A case study of an antibody Fv against KaiB

The surface this antibody covers on KaiB, a circadian clock protein from Sedimentisphaera, consists of one side of a helix, the strands beside it and the connecting loops. It mixes hydrophobic side chains with charges of both signs.

Target sequence: MSGDNTLMVLRLYVAGKNVNSTLAIENLEKLCRRCNSFEYDLKIVDVLKNPETALEKGIFVTPALEILEPAPGGMVYGTLSDSAVLKPFFPNL

Starting Fv: VH: EVQLVESGGGLVQPGGSLRLSCAASGFTFDDYTMSWVRQAPGKGLEWVSVINQIEIAYYADSVKGRFTISRHNSKNTLYLQMNSLRAEDTAVYYCARNRRGYLVWGQGTTVTVSS VL: DIVMTQSPSFLSASVGDRVTITCRASQGIGSKLAWYQQKPGKAPKLLIYAASKLESGVPSRFSGSGSGTEFTLTISSLQPEDFATYYCQQYYSITRITFGQGTKLEIK

Structure prediction before any mutation:
């Protein structure tokens, strides 16, 4: 049995390939490195290619990180440069 | 069942070009980062390039400026455009699906660069 | 780049032996390590991810351990189909993954 039975399910919403998208991805990768005892399932969603998804989720500002699991989850906006904002959602951050 | 089928390999002279393709099936292609990894005859595995879901690409230093990774999500196809080929680019080229950094591999296509 | 060094590069063993292959990272990588098996003329096959987790369909005689900079792959009782080359791979840096140089396991 593994000590990583918690799988975090994440979606990162971006508006195409730009500086903010790159920063958000890089910062999220750094965050995931610090949480190396847990697994993450990350999907990156381009809202320009998926506008119906953006509308359904109410995504009006990008980048946006959706934490789907574990409950209660949440949404964090911006380039994810401030890890303190992320701390409530990430175990052992 | 995840399937990755590479094609486009062949014999080419130094300085030449080839375009590799990888047809993907059995998973939602758009959801995954994709990679190329190569293996020279009798040698180990060497990462070549990676492209994420929004087409941000990274390259090994040995191929940067000569190779271009791309993807066509509606066709479930990954590509590698290889220009200015050199003898040291001779290898089996594997298409690979990334999940969290570890790989599921295709069967490879052989590129031979020889005069 | 994170350099991955495998030991030994070559190993000769008999069916039924217990074998251990080690992999050392040039910096701490947590548990972000995978092991692959490759037979001649075939693509690599994932055996172990997250240093110690067995991929579905892989026989239980394979196990992995380690964290930080030192990792091991163990085959508890070698079978004829296990003669292959084994590679470790770090994925601590998912935009610059690197592989060990390989360990060729041959029949004695």
């Amino acid at each position: 049995m593994s000590g990583d039975n918690t799988l975090m399910v994440l979606r990162l919403y971006v508006a195409g390939k730009n500086v903010n998208s790159t920063l958000a991805i890089e910062n999220l990768e750094k965050l995931c490195r610090r949480c190396n005892s847990f697994e993450y399932d990350l999907k990156i969603v381009d809202v320009l290619k998926n506008p119906e998804t953006a509308l359904e989720k109410g995504i009006f500002v990008t980048p946006a990180l959706e934490i789907l699991e574990p409950a209660p989850g949440g949404m964090v906006y911006g380039t994810l440069s401030d890890s303190a904002v992320l701390k409530p959602f990430f175990p052992n951050l | 069942e995840v399937q990755l089928v590479e094609s486009g390999g062949g014999l080419v002279q130094p300085g030449g070009s080839l375009r590799l393709s990888c047809a993907a099936s059995g998973f939602t292609f758009d959801d995954y980062t994709m990679s190329w990894v190569r293996q020279a005859p009798g040698k180990g595995l060497e990462w070549v390039s990676v492209i994420n879901q929004i087409e941000i690409a990274y390259y090994a230093d040995s191929v940067k400026g000569r190779f271009t990774i791309s993807r066509h999500n509606s066709k479930n196809t990954l590509y590698l455009q290889m220009n200015s080929l050199r003898a040291e680019d001779t290898a089996v080229y594997y298409c690979a699906r990334n999940r969290r950094g570890y790989l599921v591999w295709g069967q490879g296509t052989t590129v031979t660069v020889s005069s | 780049d994170i350099v991955m060094t495998q030991s030994p590069s070559f190993l000769s063993a008999s069916v039924g032996d217990r074998v251990t292959i080690t992999c050392r990272a040039s910096q701490g990588i947590g548990s972000k390590l995978a092991w692959y098996q490759q037979k001649p003329g075939k693509a690599p096959k994932l055996l172990i991810y997250a240093a110690s987790k067995l991929e579905s369909g892989v026989p239980s005689r394979f196990s992995g351990s380690g964290s930080g900079t030192e990792f091991t792959l163990t085959i508890s009782s070698l079978q004829p189909e296990d003669f292959a080359t084994y590679y470790c791979q770090q994925y601590y840096s998912i935009t610059r993954i690197t592989f060990g140089q390989g360990t060729k396991l041959e029949i004695k």

All structures and binding verdicts here are computed, and no experiment stands behind them. Numbering runs sequentially along each chain, not by an antibody scheme. Binder residues are marked heavy-chain or light-chain, and unmarked ones belong to the target. Each step makes one swap in the template, the best design so far.

Step 1. Histidine goes in place of light-chain Ser31, in CDR-L1, which only brushes Asn36. Next to the template, the variant is predicted to bind about equally well. The ring grazes Asn36 and Glu39, while light-chain Lys53 stops packing against Asp4. Such faint contacts probably contribute little, and the serine stays.

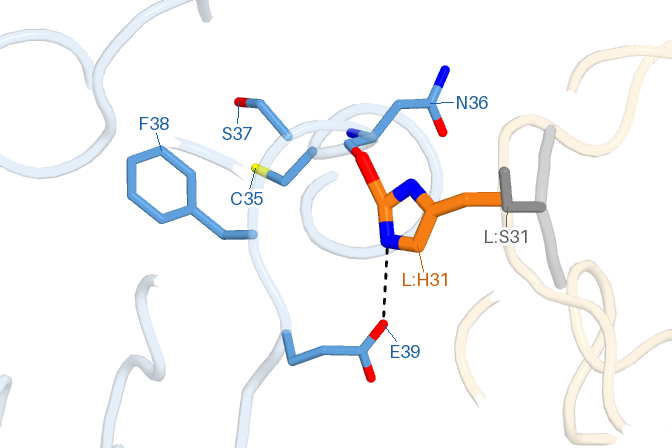
Histidine in place of light-chain Ser31 near Asn36 and Glu39, with the old side chain gray, the new one orange and target residues blue. In every panel, a dashed line is a polar contact in that particular model; the text counts only contacts that most of the models share.

Step 2. Lysine goes in place of heavy-chain Gln53, a CDR-H2 residue resting against Ile44. Under this swap, predicted binding is far worse, and the glutamine is kept. No reliable placement of the antibody emerges. Repulsion from Lys43 and Lys49 is a plausible cause.

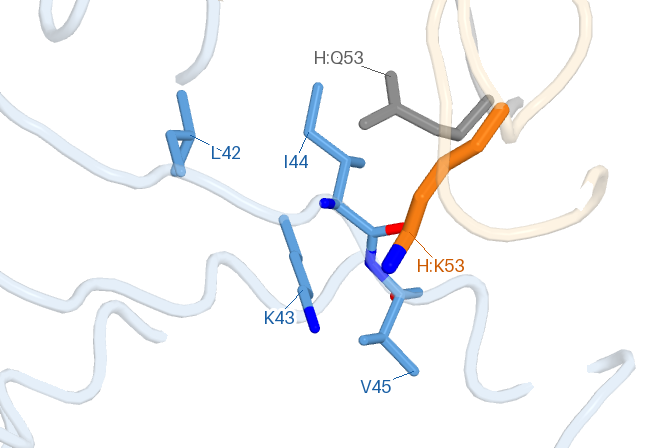
Lysine in place of heavy-chain Gln53, laid onto the earlier pose beside Lys43 and Ile44.

Step 3. Glutamate goes in place of the same heavy-chain Gln53, against Ile44. The predicted change in binding is an increase, and this variant becomes the template. The pose shifts, leaving the glutamate in slight contact with Lys49. Heavy-chain Asp31 and Ile54 stop packing on Lys43 and Ile44 respectively, and heavy-chain Glu55 loses its salt bridge to Lys49. These losses cannot explain a gain, but a negative charge may suit the neighboring lysines.

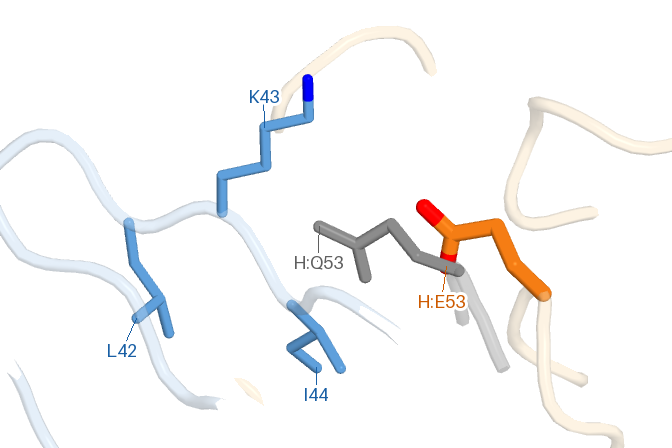
Glutamate in place of heavy-chain Gln53, with Leu42, Lys43 and Ile44.

Step 4. Phenylalanine goes in place of light-chain Ile94, in CDR-L3, which now lies against Leu28 and Leu42 and hydrogen-bonds to Glu29 through its backbone. With this swap, the modelled complex seems more loosely bound, so isoleucine remains. The ring keeps those contacts and adds packing on Glu29 and Tyr40, while CDR-H2 closes on Ile44. The contacts do not explain the decline, though a branched side chain may fit this hydrophobic patch more comfortably.

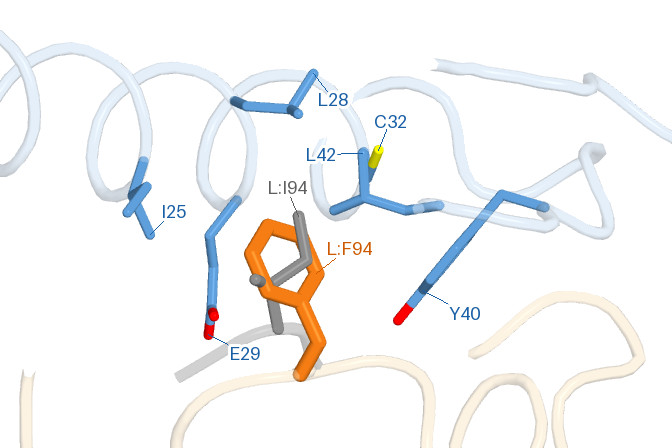
Phenylalanine in place of light-chain Ile94, among Leu28, Glu29, Tyr40 and Leu42.

Step 5. Phenylalanine goes in place of light-chain Tyr92, also in CDR-L3. The tyrosine packs against Cys32 and Tyr40, hydrogen-bonding to the backbone of Cys32 and, through its own backbone, to Tyr40. Here the computed verdict is unfavorable, and the template stands. The new ring touches Cys32 and Arg33 but makes neither bond, suggesting that the site values a polar group.

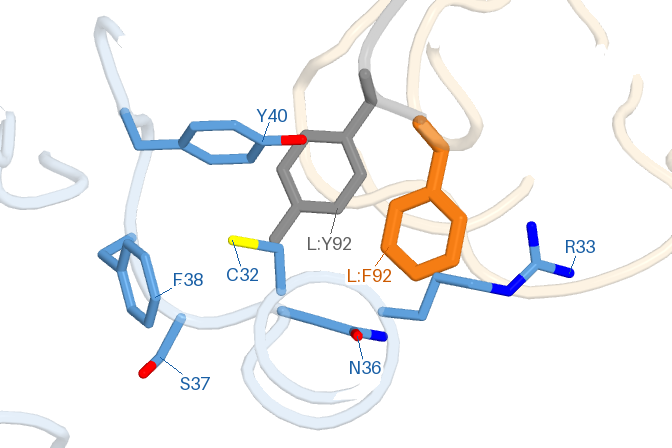
Phenylalanine in place of light-chain Tyr92, with Cys32, Arg33 and Tyr40.

Step 6. Serine goes in place of heavy-chain Glu53, which grazes Lys49. Next to the template, this variant is expected to bind far worse, and it is dropped. In a shifted pose the serine scarcely reaches Ile44. New contacts elsewhere, including heavy-chain Arg100 against Tyr40, apparently cannot replace the glutamate's charge or reach.

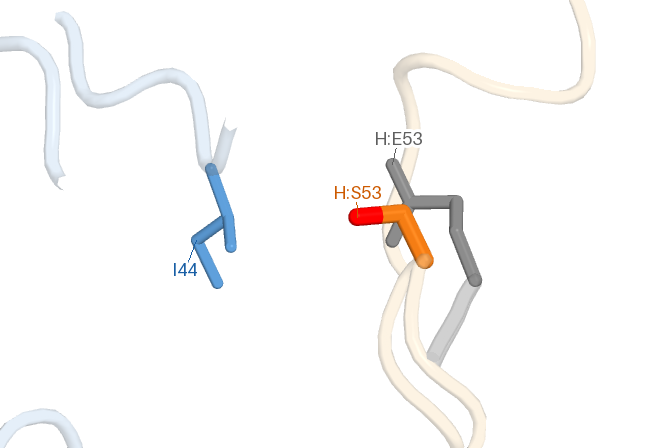
Serine in place of heavy-chain Glu53, beside Ile44.

Step 7. Glycine goes in place of light-chain Ser31, which in the present template hydrogen-bonds to Glu39 through side chain and backbone. Under this swap, modelled binding is worse, so serine stays. The pose moves and the glycine merely skims Asn36. Losing the hold on Glu39 probably outweighs new heavy-chain contacts with Lys43, Ile44 and Lys49.

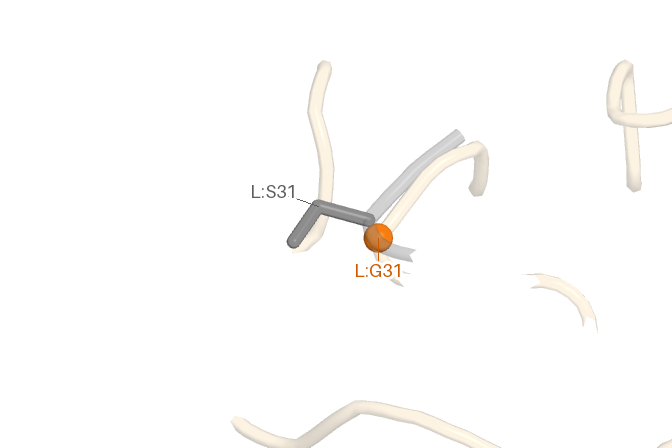
Glycine in place of light-chain Ser31, with the old binder laid onto the new pose and no target residue near enough to draw.

Step 8. Tyrosine goes in place of heavy-chain Ile56, a CDR-H2 residue lying against Lys17 and Thr22. The predicted change in binding is a decrease, and the swap is discarded. Tyrosine keeps both partners, reaches Ile25 and hydrogen-bonds to Thr22. The richer contacts leave the result unexplained, although the accompanying shift in pose may reflect awkward bulk.

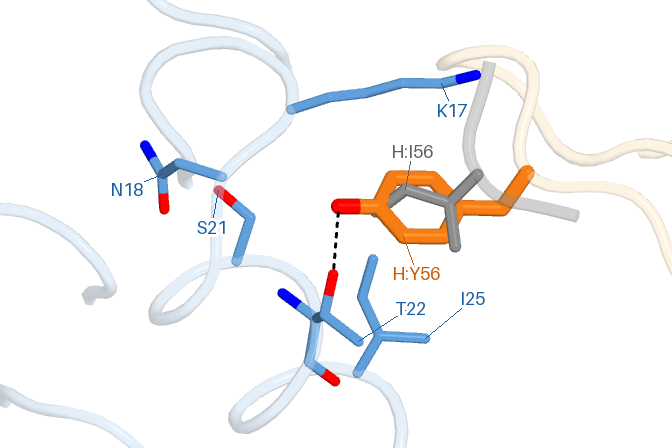
Tyrosine in place of heavy-chain Ile56, with Lys17, Thr22 and Ile25.

Step 9. Glutamine goes in place of heavy-chain Glu55, in CDR-H2, whose backbone hydrogen-bonds to Lys17. With this swap, the computed complex seems about as tightly bound, and the template is unchanged. Glutamine only brushes Lys17, so neither the bond nor the charge appears essential.

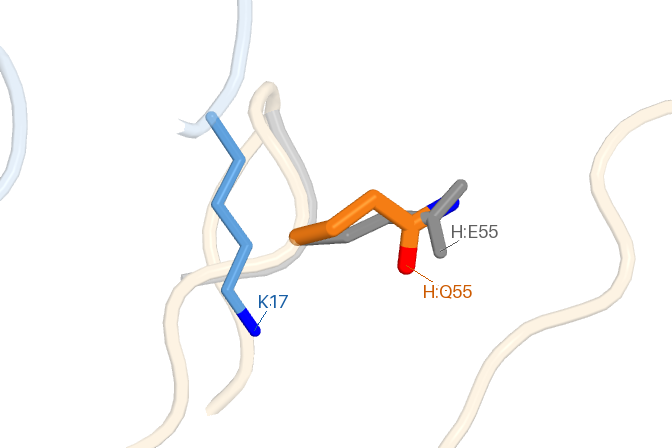
Glutamine in place of heavy-chain Glu55, beside Lys17.

Step 10. Histidine goes in place of heavy-chain Arg100, in CDR-H3, which lightly touches Asp41. The predicted verdict is strongly unfavorable, and arginine is retained. The variant finds no dependable pose. So light a contact hardly accounts for this, but a long, positive side chain may matter near the acidic Glu39 and Asp41.

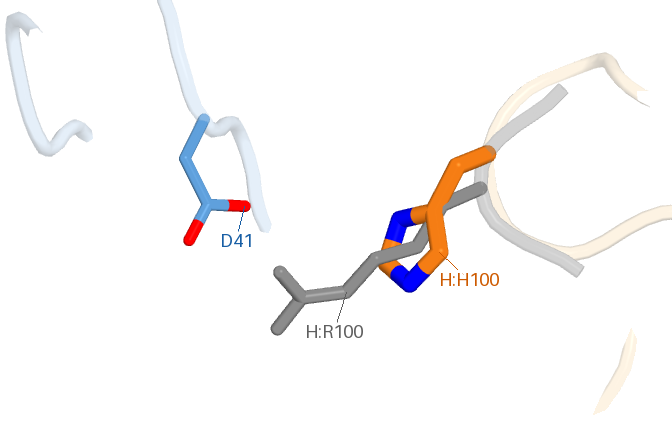
Histidine in place of heavy-chain Arg100, laid onto the earlier pose beside Asp41.

Step 11. Arginine goes in place of light-chain Ser31, the hydrogen-bonding partner of Glu39. Next to the template, the variant is predicted to bind worse and is set aside. The pose shifts, and the arginine grazes Asn36 without forming a salt bridge to Glu39. As with glycine, the lost serine bonds are a likely cause. Histidine was tolerated in a pose that lacked them.

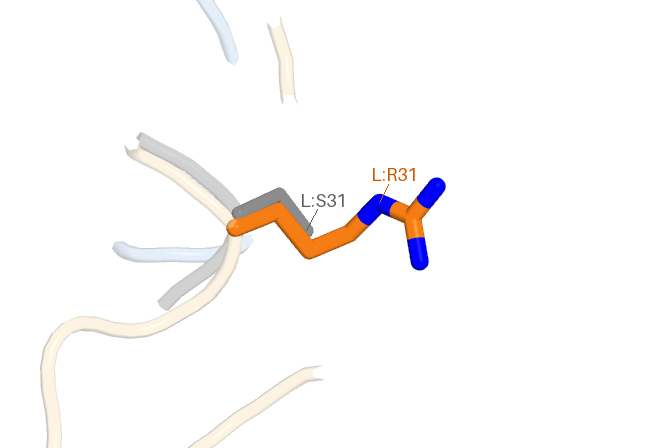
Arginine in place of light-chain Ser31, with the old binder laid onto the new pose and no target residue within drawing range.

Step 12. Phenylalanine goes in place of heavy-chain Tyr58, a CDR-H2 residue skimming Thr22, Ile25 and Glu26. Under this swap, predicted binding is essentially unaffected, and tyrosine stays. The ring settles against Ile25 and Glu26, and the hydroxyl seems dispensable.

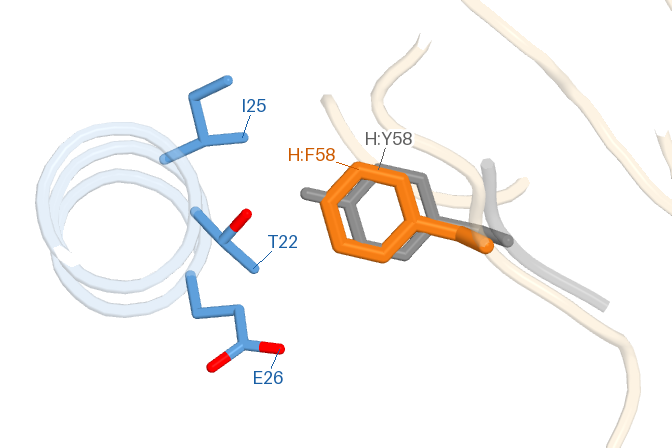
Phenylalanine in place of heavy-chain Tyr58, with Thr22, Ile25 and Glu26.

Step 13. Asparagine goes in place of light-chain Tyr92, which packs against and hydrogen-bonds to Cys32 and Tyr40. The predicted change in binding is a large increase, making this the template. The pose shifts, asparagine hydrogen-bonds to the backbone of Arg33, and heavy-chain Asn52, Glu53 and Ile54 engage Ile44. Similar Ile44 contacts arise in discarded variants, so they cannot be the whole explanation. A small polar side chain may seat the loop better while offering the hydrogen bonding that phenylalanine lacks.

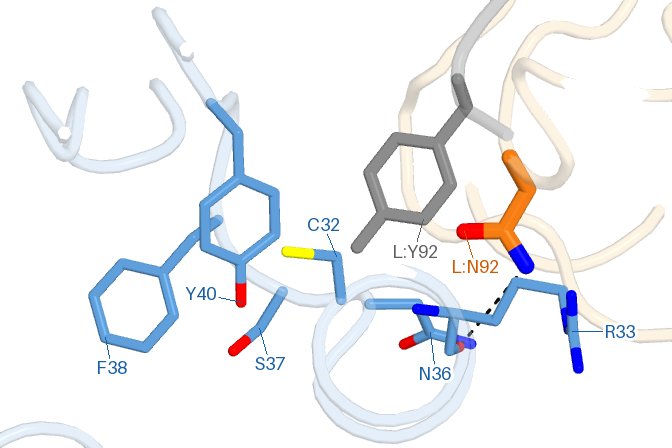
Asparagine in place of light-chain Tyr92, with Cys32, Arg33 and Tyr40.

Step 14. Phenylalanine goes in place of heavy-chain Asn52, in CDR-H2, which now rests on Ile44. With this swap, the modelled complex seems more tightly bound, and the variant becomes the template. The ring spans Ile25 and Ile44, probably covering their hydrophobic surface better than an amide can. Heavy-chain Ile56 gains Ser21 and Ile25, and light-chain Ile2 meets Arg33, though light-chain Lys32 loses its bond to the Asn36 backbone.

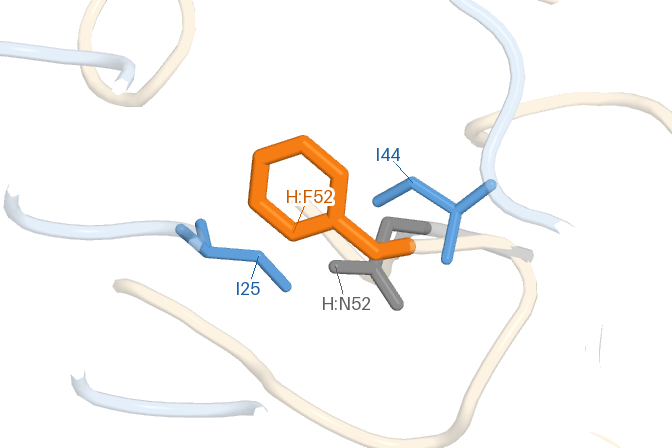
Phenylalanine in place of heavy-chain Asn52, with Ile25 and Ile44.

Step 15. Methionine goes in place of light-chain Ile29, a CDR-L1 residue in marginal contact with Asn36. The computed verdict is roughly neutral, and isoleucine stays. Methionine touches Asn36 just as faintly, suggesting that this position offers the target little.

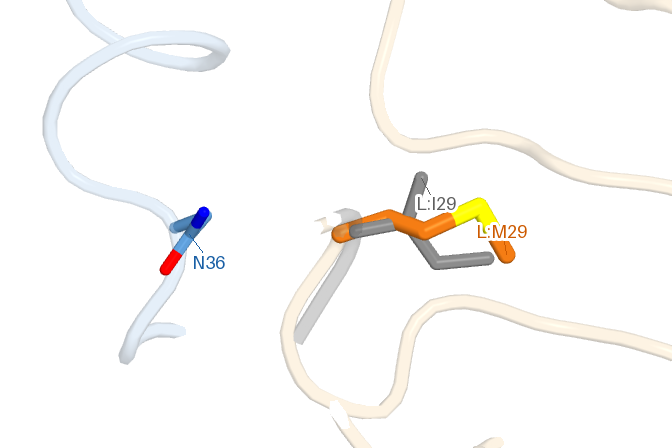
Methionine in place of light-chain Ile29, near Asn36.

Step 16. Aspartate goes in place of heavy-chain Glu55, whose backbone bonds to Lys17. Next to the template, the variant is predicted to bind about equally well, so glutamate remains. The bond persists, as is reasonable for a contact made by the main chain.

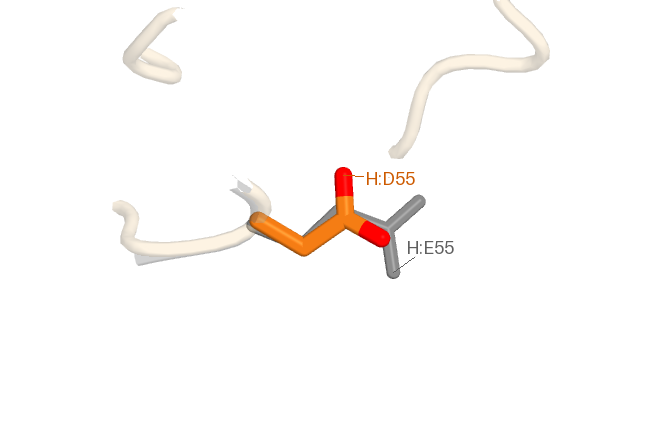
Aspartate in place of heavy-chain Glu55, with no target residue close enough to draw.

The best design is that of step 14, carrying heavy-chain Phe52 and Glu53 and light-chain Asn92. Its interface is modelled with confidence, and its predicted binding is far better than that of the starting Fv.

Final Fv: VH: EVQLVESGGGLVQPGGSLRLSCAASGFTFDDYTMSWVRQAPGKGLEWVSVIFEIEIAYYADSVKGRFTISRHNSKNTLYLQMNSLRAEDTAVYYCARNRRGYLVWGQGTTVTVSS VL: DIVMTQSPSFLSASVGDRVTITCRASQGIGSKLAWYQQKPGKAPKLLIYAASKLESGVPSRFSGSGSGTEFTLTISSLQPEDFATYYCQQYNSITRITFGQGTKLEIK

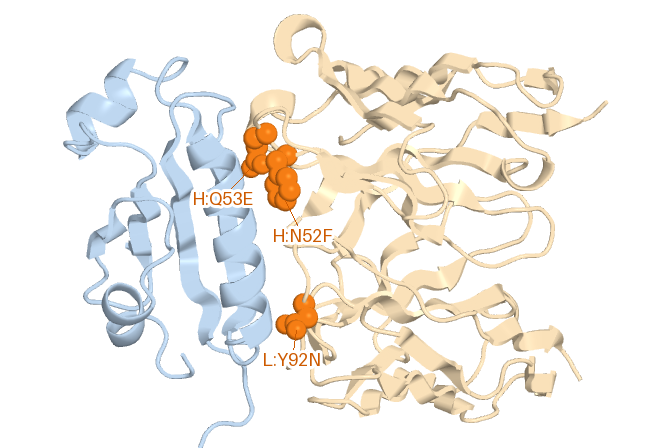
The whole final complex, with the target pale blue, the binder pale orange and the side chains that differ from the start as orange spheres.

On this target, the predictions favor hydrophobic cover for Val14, Ile25 and Ile44, supplied by heavy-chain Phe52, Ile54 and Ile56. They favor glutamate at heavy-chain 53, which ends up hydrogen-bonded to the Ile44 backbone, and arginine at heavy-chain 100, against Leu7 and Asp41. Along the helix, they favor a small polar residue at light-chain 92 and isoleucine at light-chain 94, against Leu28, Glu29 and Cys32. Light-chain Lys32, Tyr91, Ser93 and Thr95 add hydrogen bonds, but their importance is untested. Heavy-chain 55 and 58 and light-chain 29 tolerate the conservative swaps tried.

The predictions disfavor lysine or serine at heavy-chain 53, histidine at heavy-chain 100, and aromatic rings at heavy-chain 56 and light-chain 92 and 94. They also disfavor glycine or arginine at light-chain 31 when its serine holds Glu39. Added contacts alone are a poor guide, since a larger side chain can touch more of KaiB and still be predicted to bind less well.